# A nanobody against the helix-and-strand face of RelE

A phenylalanine, set among isoleucines where two helices meet a β-sheet, marked the binding site on this target, the addiction module toxin RelE from the Patescibacteria group. Charged side chains lay around this hydrophobic patch. The binder was a 122-residue nanobody (VHH). All structures and effects on binding described here were computed, and none was measured.

Target sequence: MRHSIAKPQFDRDIQRLKQRGKNIEKLISVISIIEQGKKLLPSLRPHKLKGEYGGCWECHIESDWLLIWEFYPNRILLIRTGSHADLFE

Starting nanobody: QVQLQESGGGLVQAGGSLRLSCAKSGRSSNIYNMGWFRQAPGKEREFVAAIHWVADIANYADSVKGRFTILRDKGMNTAYLQMNSLEPEDTAVYYCAATDLWSPGLRVFDFWGQGTQVTVSS

A model of the two together, with the target as the first chain:
Amino acid sequence: MRHSIAKPQFDRDIQRLKQRGKNIEKLISVISIIEQGKKLLPSLRPHKLKGEYGGCWECHIESDWLLIWEFYPNRILLIRTGSHADLFE
Amino acid sequence: QVQLQESGGGLVQAGGSLRLSCAKSGRSSNIYNMGWFRQAPGKEREFVAAIHWVADIANYADSVKGRFTILRDKGMNTAYLQMNSLEPEDTAVYYCAATDLWSPGLRVFDFWGQGTQVTVSS
Repeated sequence: MRHSIAKPQFDRDIQRLKQRGKNIEKLISVISIIEQGKKLLPSLRPHKLKGEYGGCWECHIESDWLLIWEFYPNRILLIRTGSHADLFE
Repeated sequence: QVQLQESGGGLVQAGGSLRLSCAKSGRSSNIYNMGWFRQAPGKEREFVAAIHWVADIANYADSVKGRFTILRDKGMNTAYLQMNSLEPEDTAVYYCAATDLWSPGLRVFDFWGQGTQVTVSS
């Protein structure tokens, strides 16, 4: 079990999603599964990232709602969450 | 250093209500979770309620669900515990607690207040 820490940008990402009316509890449930070390459902399409986010993982909370995180020995680092446009533009 | 100060404890009759306050002070910038624990004489300290400041999600011990509500101010400086339908079994010292971990639903906390006595008479 690894508890999460977050980058300051992640908190700003959350506020943006709340302003858009997104259901943050969906994100929380996915983070909880990652913290427990359990496999995410294939429908969330979890995979490792390359390039700018090399070494990080990504999954899809919804089709245009991504979560990016990184594993550490005893923590999950929450990096970014949001639409493809939010994260990659 | 984070410092927590509880207030609002006291004596109340069964069926009554009481609101506890916990003021956070110090220059810590990363408190994401605050909560309440309680300890009755001869018992271990037990979780009561906690709230995640960023996600705005609360969780409660089963024994208080529907009776207690945890609230927070917009400034992230004060958490409140509204306690309704109080029972003699709610008699305890109530402690405010906090952590800088981001995870919601935590029941293990790092920073603690001094406690405030709540006594419910029948």

Numbering runs sequentially along each chain and follows no antibody scheme. In the starting model, the binder's CDR3 lay across the patch, while Tyr32 of CDR1 and Val54 of CDR2 met the target helix carrying Asp11, Ile14 and Lys18. Each candidate was made from the working design, meaning the best design up to that point, and compared with it.

## CDR3 and the hydrophobic patch

With Leu101Asp and Pro104Tyr together in CDR3, the complex was predicted to be far looser than with the starting design. Leu101 had rested against target His3 and Arg75, and Pro104 against target Ile28. The candidate could not be placed reliably, so its new contacts were unknown. Lost nonpolar contact or a change in loop shape could have been responsible, and the pairing did not separate the replacements.

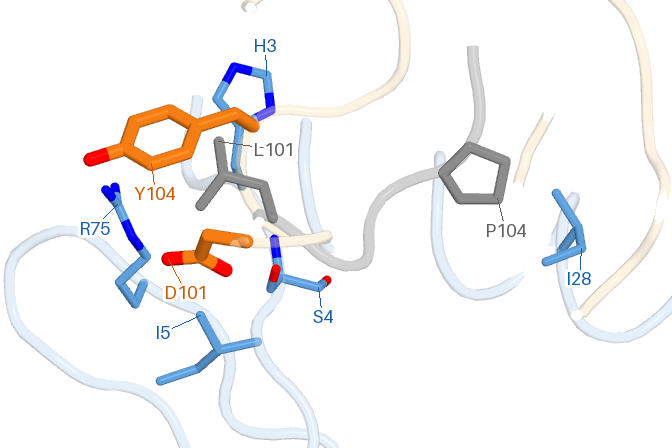
Leu101Asp and Pro104Tyr laid onto the earlier pose near target His3, Ile28 and Arg75, with old side chains in gray, new ones in orange and target residues in blue. The close-ups each come from a single predicted structure, whose polar contacts are dashed; a bond that most other predictions lack is treated as absent in the text.

The Trp102Ile variant, modelled with the target, appeared to be a far weaker binder. The tryptophan had spread across target Ile5, Ala6, Phe10, Ile14, Ile28, Ile31 and Leu78. It had also hydrogen-bonded to target Asp11 and paired its backbone with that of target Ser4. With isoleucine, no dependable pose emerged. Hydrophobic character alone was apparently insufficient: a short, branched side chain can neither cover the area of an indole ring nor donate its hydrogen bond.

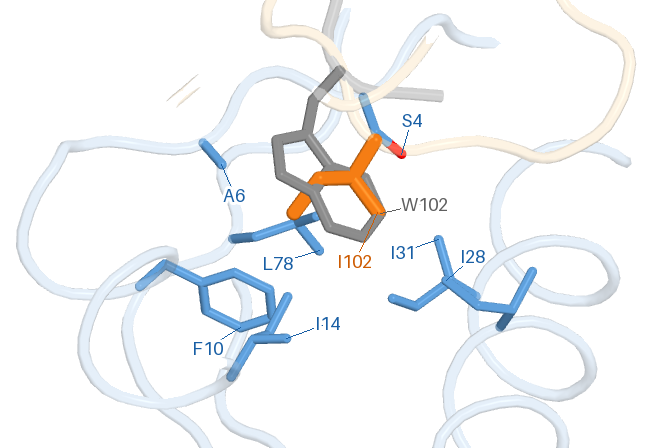
Trp102Ile among target Phe10, Ile14, Ile28, Ile31 and Leu78.

Ser103Leu was predicted to improve binding greatly, and this candidate became the working design. The serine had hydrogen-bonded to target Glu35 and the backbone of target Ser4. Leucine gave up those bonds and lay along the target helix, against Ile28, Ile31, Ser32 and Glu35. Covering more of this partly nonpolar surface was probably worth more than polar bonds that water could also supply.

The surrounding contacts shifted too. Binder Trp102 lost its contact with target Ile5 and its bond to Asp11, and binder Leu106 left target His3. Binder Tyr32 came against target Ala6, Val54 gained a backbone hydrogen bond with target Gln15, and framework Arg72 drew near the similarly charged target Lys18.

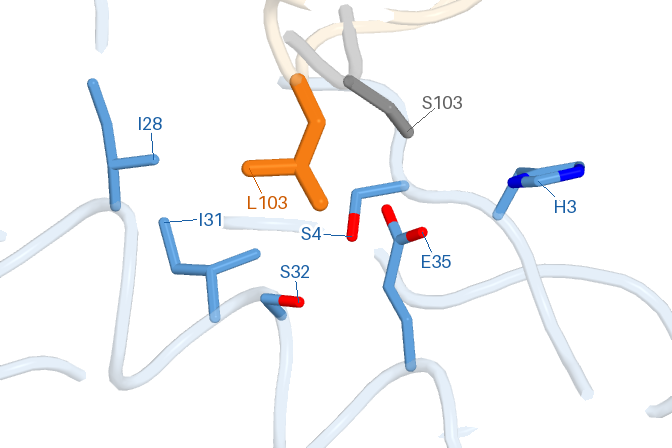
Ser103Leu beside target Ile28, Ile31, Ser32 and Glu35.

Asp100Tyr amounted to a large predicted setback. This CDR3 aspartate had only grazed target Ser4 and Ile5, and the tyrosine found no lasting partner. Binder Ile57 gained contact with target Glu25, while Pro104 came away from target Ile28. The slight direct contacts explained little, although the change at Pro104 suggested that the bulky ring had disturbed the loop.

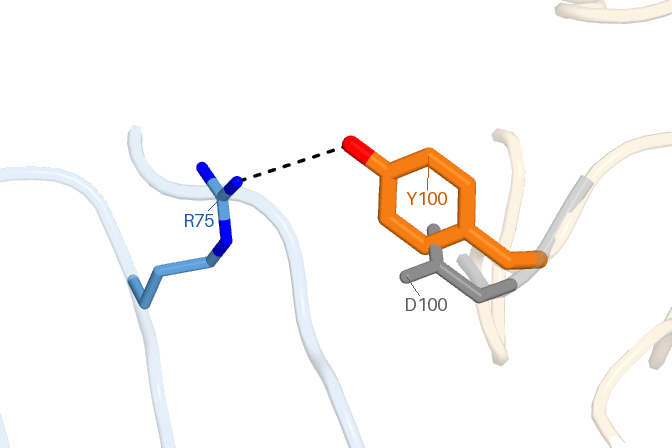
Asp100Tyr shown with target Arg75.

The candidate combining Trp102Tyr and Leu103Met was classed as sharply reducing predicted affinity. It had no trustworthy pose to compare with the tryptophan's seat over target Phe10 or the leucine's along the neighbouring helix. Tyrosine offers a smaller ring, and methionine is more flexible than leucine. The earlier Trp102Ile result made loss of the indole a plausible cause, but the methionine's share remained unknown.

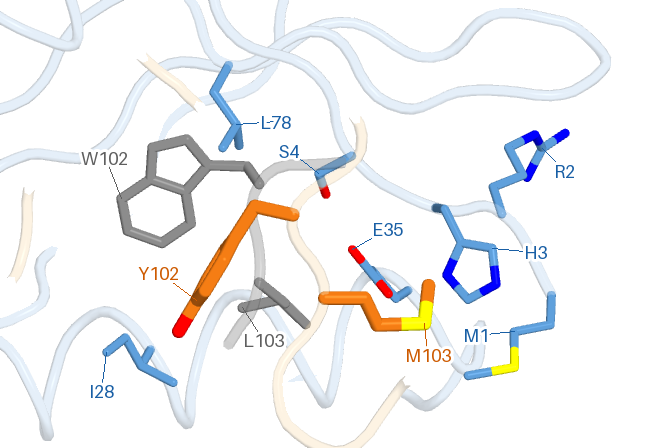
Trp102Tyr and Leu103Met laid onto the earlier pose, with target Ser4, Ile28, Glu35 and Leu78.

## CDR1, CDR2 and the rim of the site

As a variant of the working design, Asp56Glu with Leu106Phe was computed to be a much weaker binder. In CDR2, the longer glutamate turned a marginal contact with target Lys18 into a salt bridge. In CDR3, phenylalanine reached target Met1, where leucine had held no stable contact. Binder Arg72 also moved away from target Lys18. These apparent gains did not explain the result, though binder Pro104 again lost target Ile28, which may have mattered more than additions at the rim.

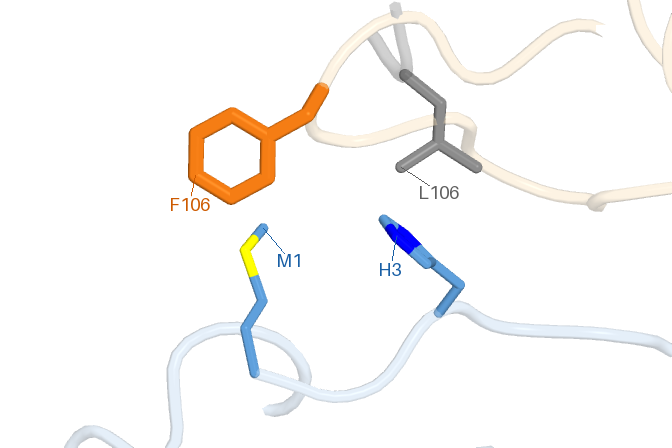
Leu106Phe near target Met1 and His3, with the old binder laid onto the new pose.

The complex bearing Tyr32His was predicted to be far tighter, and the replacement was carried forward alongside Leu103. In the working design, this CDR1 tyrosine had leaned on target Ala6. Histidine instead hydrogen-bonded to target Asp11. Binder Trp102 regained its own bond to that aspartate, and Leu101 settled against target Arg75. The smaller ring plausibly placed a donor at a suitable distance from the carboxylate while leaving room for the tryptophan to reach it as well.

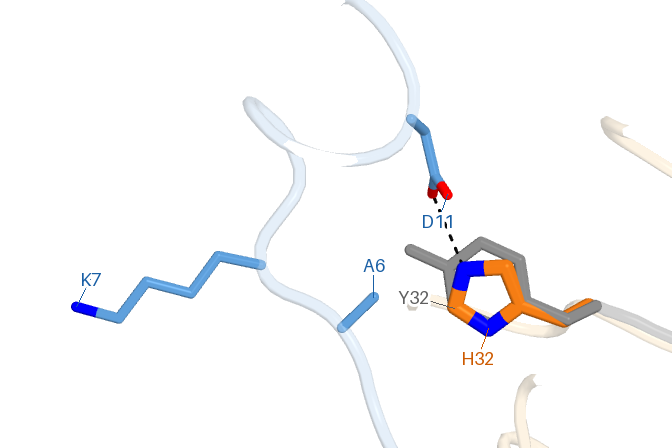
Tyr32His beside target Ala6, Lys7 and Asp11.

Modelled in complex, the candidate with Val54Arg and Leu101Tyr seemed a far weaker binder. Val54 had touched target Asp11 and Ile14. Arginine kept the backbone hydrogen bond to target Lys18, formed a salt bridge with Asp11 and reached Gln15, but gave up Ile14. Tyr101 kept the leucine's partners, target His3 and Arg75, and binder Asn30 gained a hydrogen bond to target Asp11. Uncovering Ile14 may have cost more than the polar contacts returned, although neither replacement was tested alone.

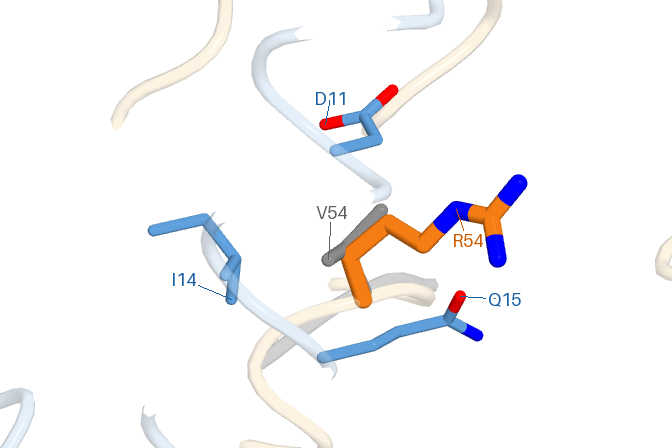
Val54Arg with target Asp11, Ile14 and Gln15.

Ile57Ala probably impaired binding, according to the prediction. This CDR2 isoleucine had merely brushed target Glu25 and Ile28, and alanine made no persistent contact. Binder Leu101 also lost target Arg75. The larger side chain may have supported the neighbouring loops, a role that its light contact with the target would not have revealed.

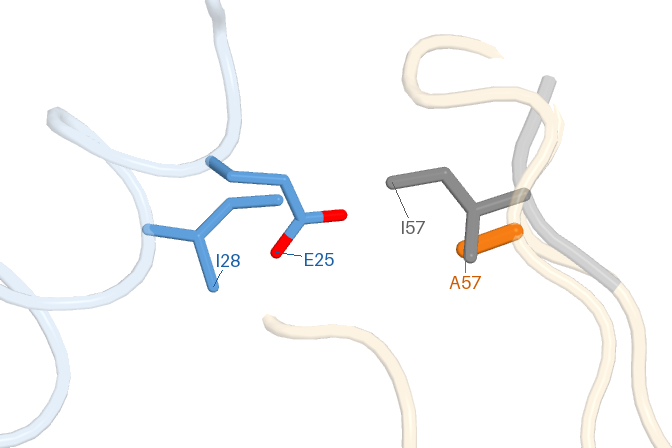
Ile57Ala near target Glu25 and Ile28.

## The loops along the target helices

Leu101Gly with Leu103Ser was, in sum, a large computed setback. Glycine exchanged the leucine's contacts with target His3 and Arg75 for a backbone hydrogen bond to His3. Serine bonded to target Glu35 but no longer covered Ile28, Ile31 or Ser32, and binder Trp102 lost some contact with target Ser4. Returning to serine undid an earlier large gain and probably accounted for much of the loss. The glycine's contribution could not be separated.

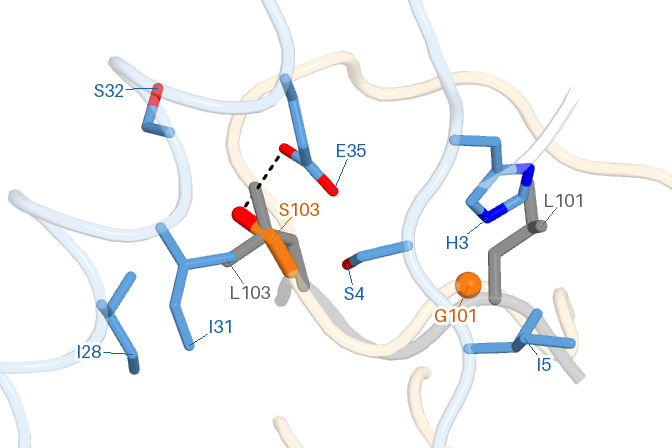
Leu101Gly and Leu103Ser with target His3, Ile28, Ile31, Ser32 and Glu35.

The pair Ala55Thr and Gly105Arg was classed as enhancing predicted affinity, and both entered the working design. In CDR2, alanine had scarcely reached target Lys18, whereas threonine engaged it through a backbone hydrogen bond. In CDR3, glycine had lacked a regular partner, whereas arginine formed a salt bridge with target Glu25. Binder Trp102 also recovered contact with target Ile5. The pair seemed to add polar anchors at the rim without sacrificing the hydrophobic centre, but either replacement could have supplied the gain.

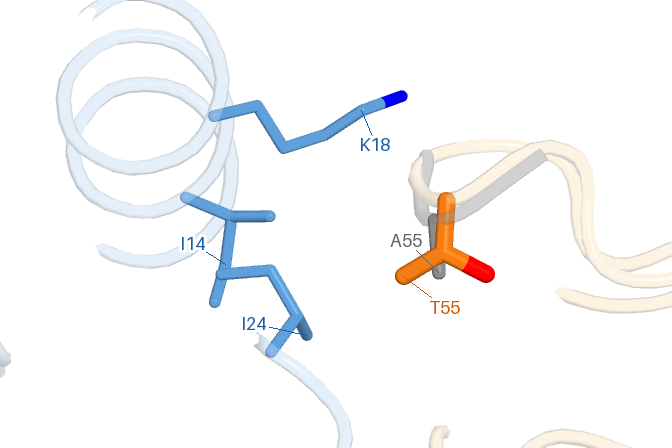
Ala55Thr beside target Ile14, Lys18 and Ile24.

Against this working design, Leu103Val was predicted to be a much weaker binder. Valine still touched target Ile31 and Glu35 but no longer reached Ile28 or Ser32. Binder Pro104 also lost target Ile28, Arg105 switched its salt bridge from target Glu25 to Glu35, and binder Ile57 met target Glu25. Since serine and valine had both fared far worse than leucine, the position appeared to need reach as well as nonpolar character.

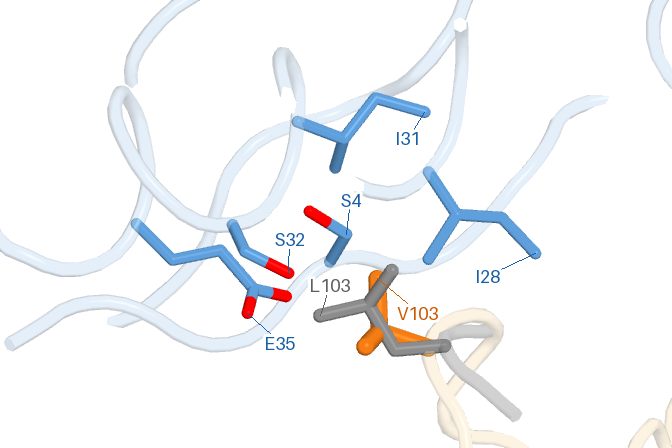
Leu103Val with target Ile28, Ile31, Ser32 and Glu35.

## The flanks of CDR3 and the target strands

The complex with Leu101Arg was predicted to be about as tight as that of the working design, which stayed unchanged. Leucine had contacted target His3 and Arg75. Arginine remained against His3, added a hydrogen bond to it and formed a salt bridge with target Glu35. The Arg75 contact disappeared, as did that between binder Trp102 and target Ile5, so gains and losses may have cancelled.

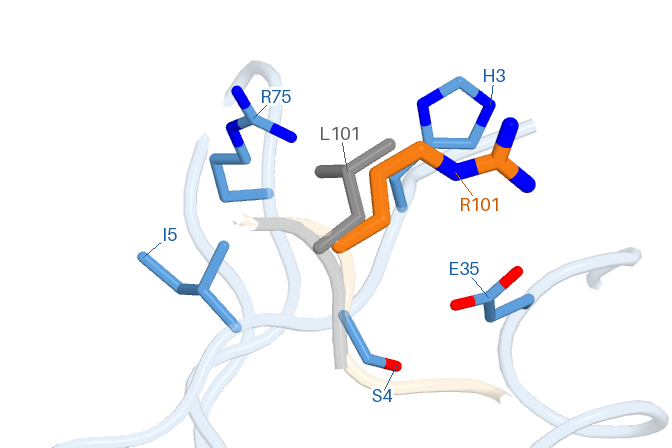
Leu101Arg among target His3, Ile5, Glu35 and Arg75.

The modelled Leu101Ile variant seemed no different as a binder, and leucine was retained. Isoleucine kept contact with target His3 but not Arg75, which instead formed a salt bridge with binder Asp100. Framework Arg72 moved away from target Lys18. This edge of the interface apparently allowed alternative arrangements of similar worth.

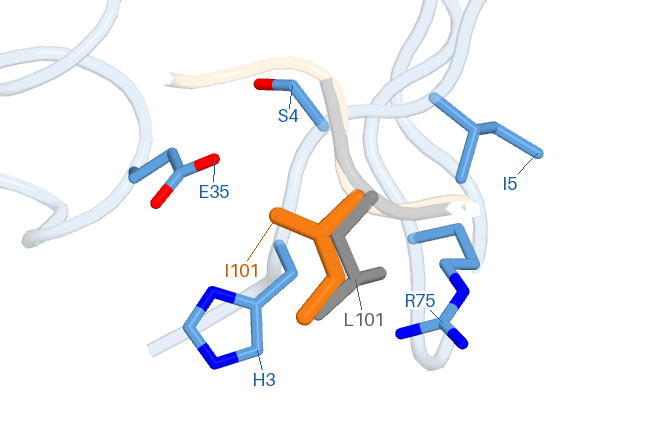
Leu101Ile near target His3, Ser4, Ile5 and Arg75.

Pro104Tyr, this time alone, was expected from the model to impair binding. Proline had sat against target Ile28, while tyrosine made no consistent contact. Binder Arg105 lost its salt bridge with target Glu25 and moved to His3, and binder Trp102 lost target Ile5. New contacts from binder Thr55 to target Ile24 and from binder Ile57 to target Glu25 did not compensate. The proline's rigid ring probably helped hold the turn that aimed its neighbours at the target.

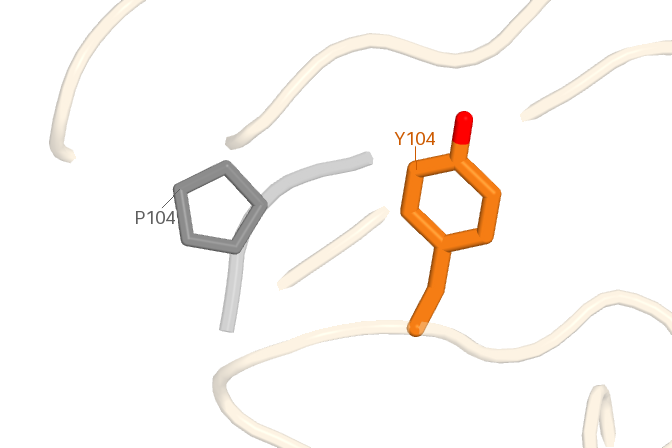
Pro104Tyr with the old binder laid onto the new pose and no target residue near enough to be drawn.

Asp100Ser came out as a predicted setback. Aspartate had lightly touched target Ser4 and Ile5, and serine only skimmed Ile5. Binder Asp56 gained a salt bridge with target Lys18, so the contacts offered no clear reason for the loss. With both a large and a small neutral replacement disfavored, the negative charge may have mattered, either for loop shape or for attraction to target Arg75.

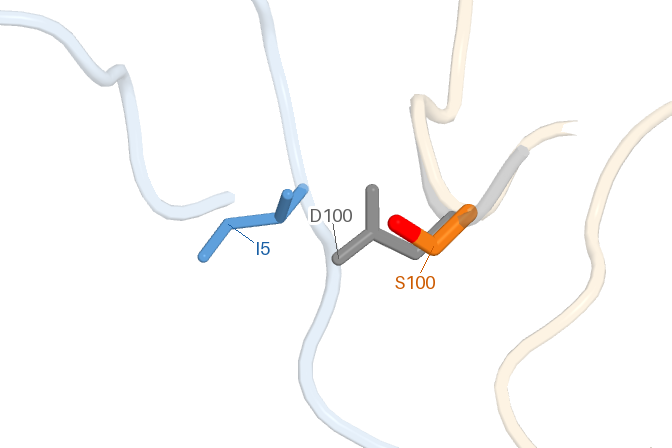
Asp100Ser beside target Ile5.

Leu101Asn was classed as neutral for predicted affinity and was not adopted. Asparagine stayed against target His3 and replaced the leucine's contact with target Arg75 with a hydrogen bond. Binder Asp100 gained contact with target Ile5 and a salt bridge with Arg75. Together with the arginine and isoleucine candidates, this suggested that position 101 could meet its polar neighbours in several ways.

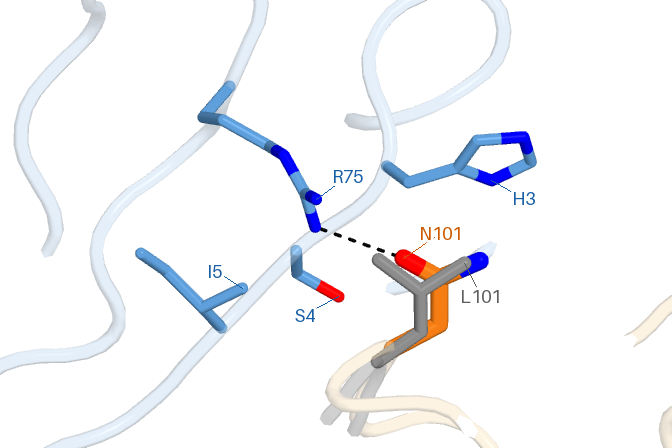
Leu101Asn with target His3, Ile5 and Arg75.

## The whole interface

The best design overall carried Tyr32His, Ala55Thr, Ser103Leu and Gly105Arg. It was predicted to bind far better than the starting nanobody, and its interface was modelled with confidence.

Final nanobody: QVQLQESGGGLVQAGGSLRLSCAKSGRSSNIHNMGWFRQAPGKEREFVAAIHWVTDIANYADSVKGRFTILRDKGMNTAYLQMNSLEPEDTAVYYCAATDLWLPRLRVFDFWGQGTQVTVSS

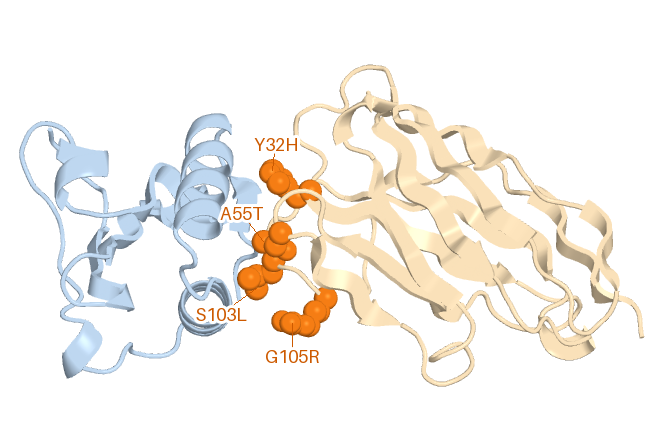
The final complex, with the target in pale blue, the binder in pale orange and the side chains that differ from the start as orange spheres.

The predictions favored a hydrophobic CDR3 core of closely specified shape. Binder position 102 called for tryptophan, covering the patch around target Phe10 while bonding to Asp11 and the Ser4 backbone. Position 103 did best with leucine, which reached along the target helix from Ile28 to Glu35, and position 104 with proline against Ile28. Smaller side chains at 102 and 103 and an aromatic ring at 104 were disfavored, and several weaker candidates shared the loss of the proline's contact.

Around that core, the models favored a compact hydrogen-bond donor, histidine, at binder position 32 facing target Asp11. Thr55 and Arg105, facing target Lys18 and Glu25, were supported only as a pair. Binder Asp100 and Ile57 were worth keeping despite their faint contacts, and Val54 against target Ile14 was the safer choice on less direct evidence. Position 101 accepted leucine, isoleucine, arginine or asparagine about equally, while aspartate, tyrosine and glycine appeared only in unfavorable pairs. The main trade to avoid was a new salt bridge at the expense of nonpolar contact with target Ile14 or Ile28, since each candidate that made it was predicted to bind far more weakly.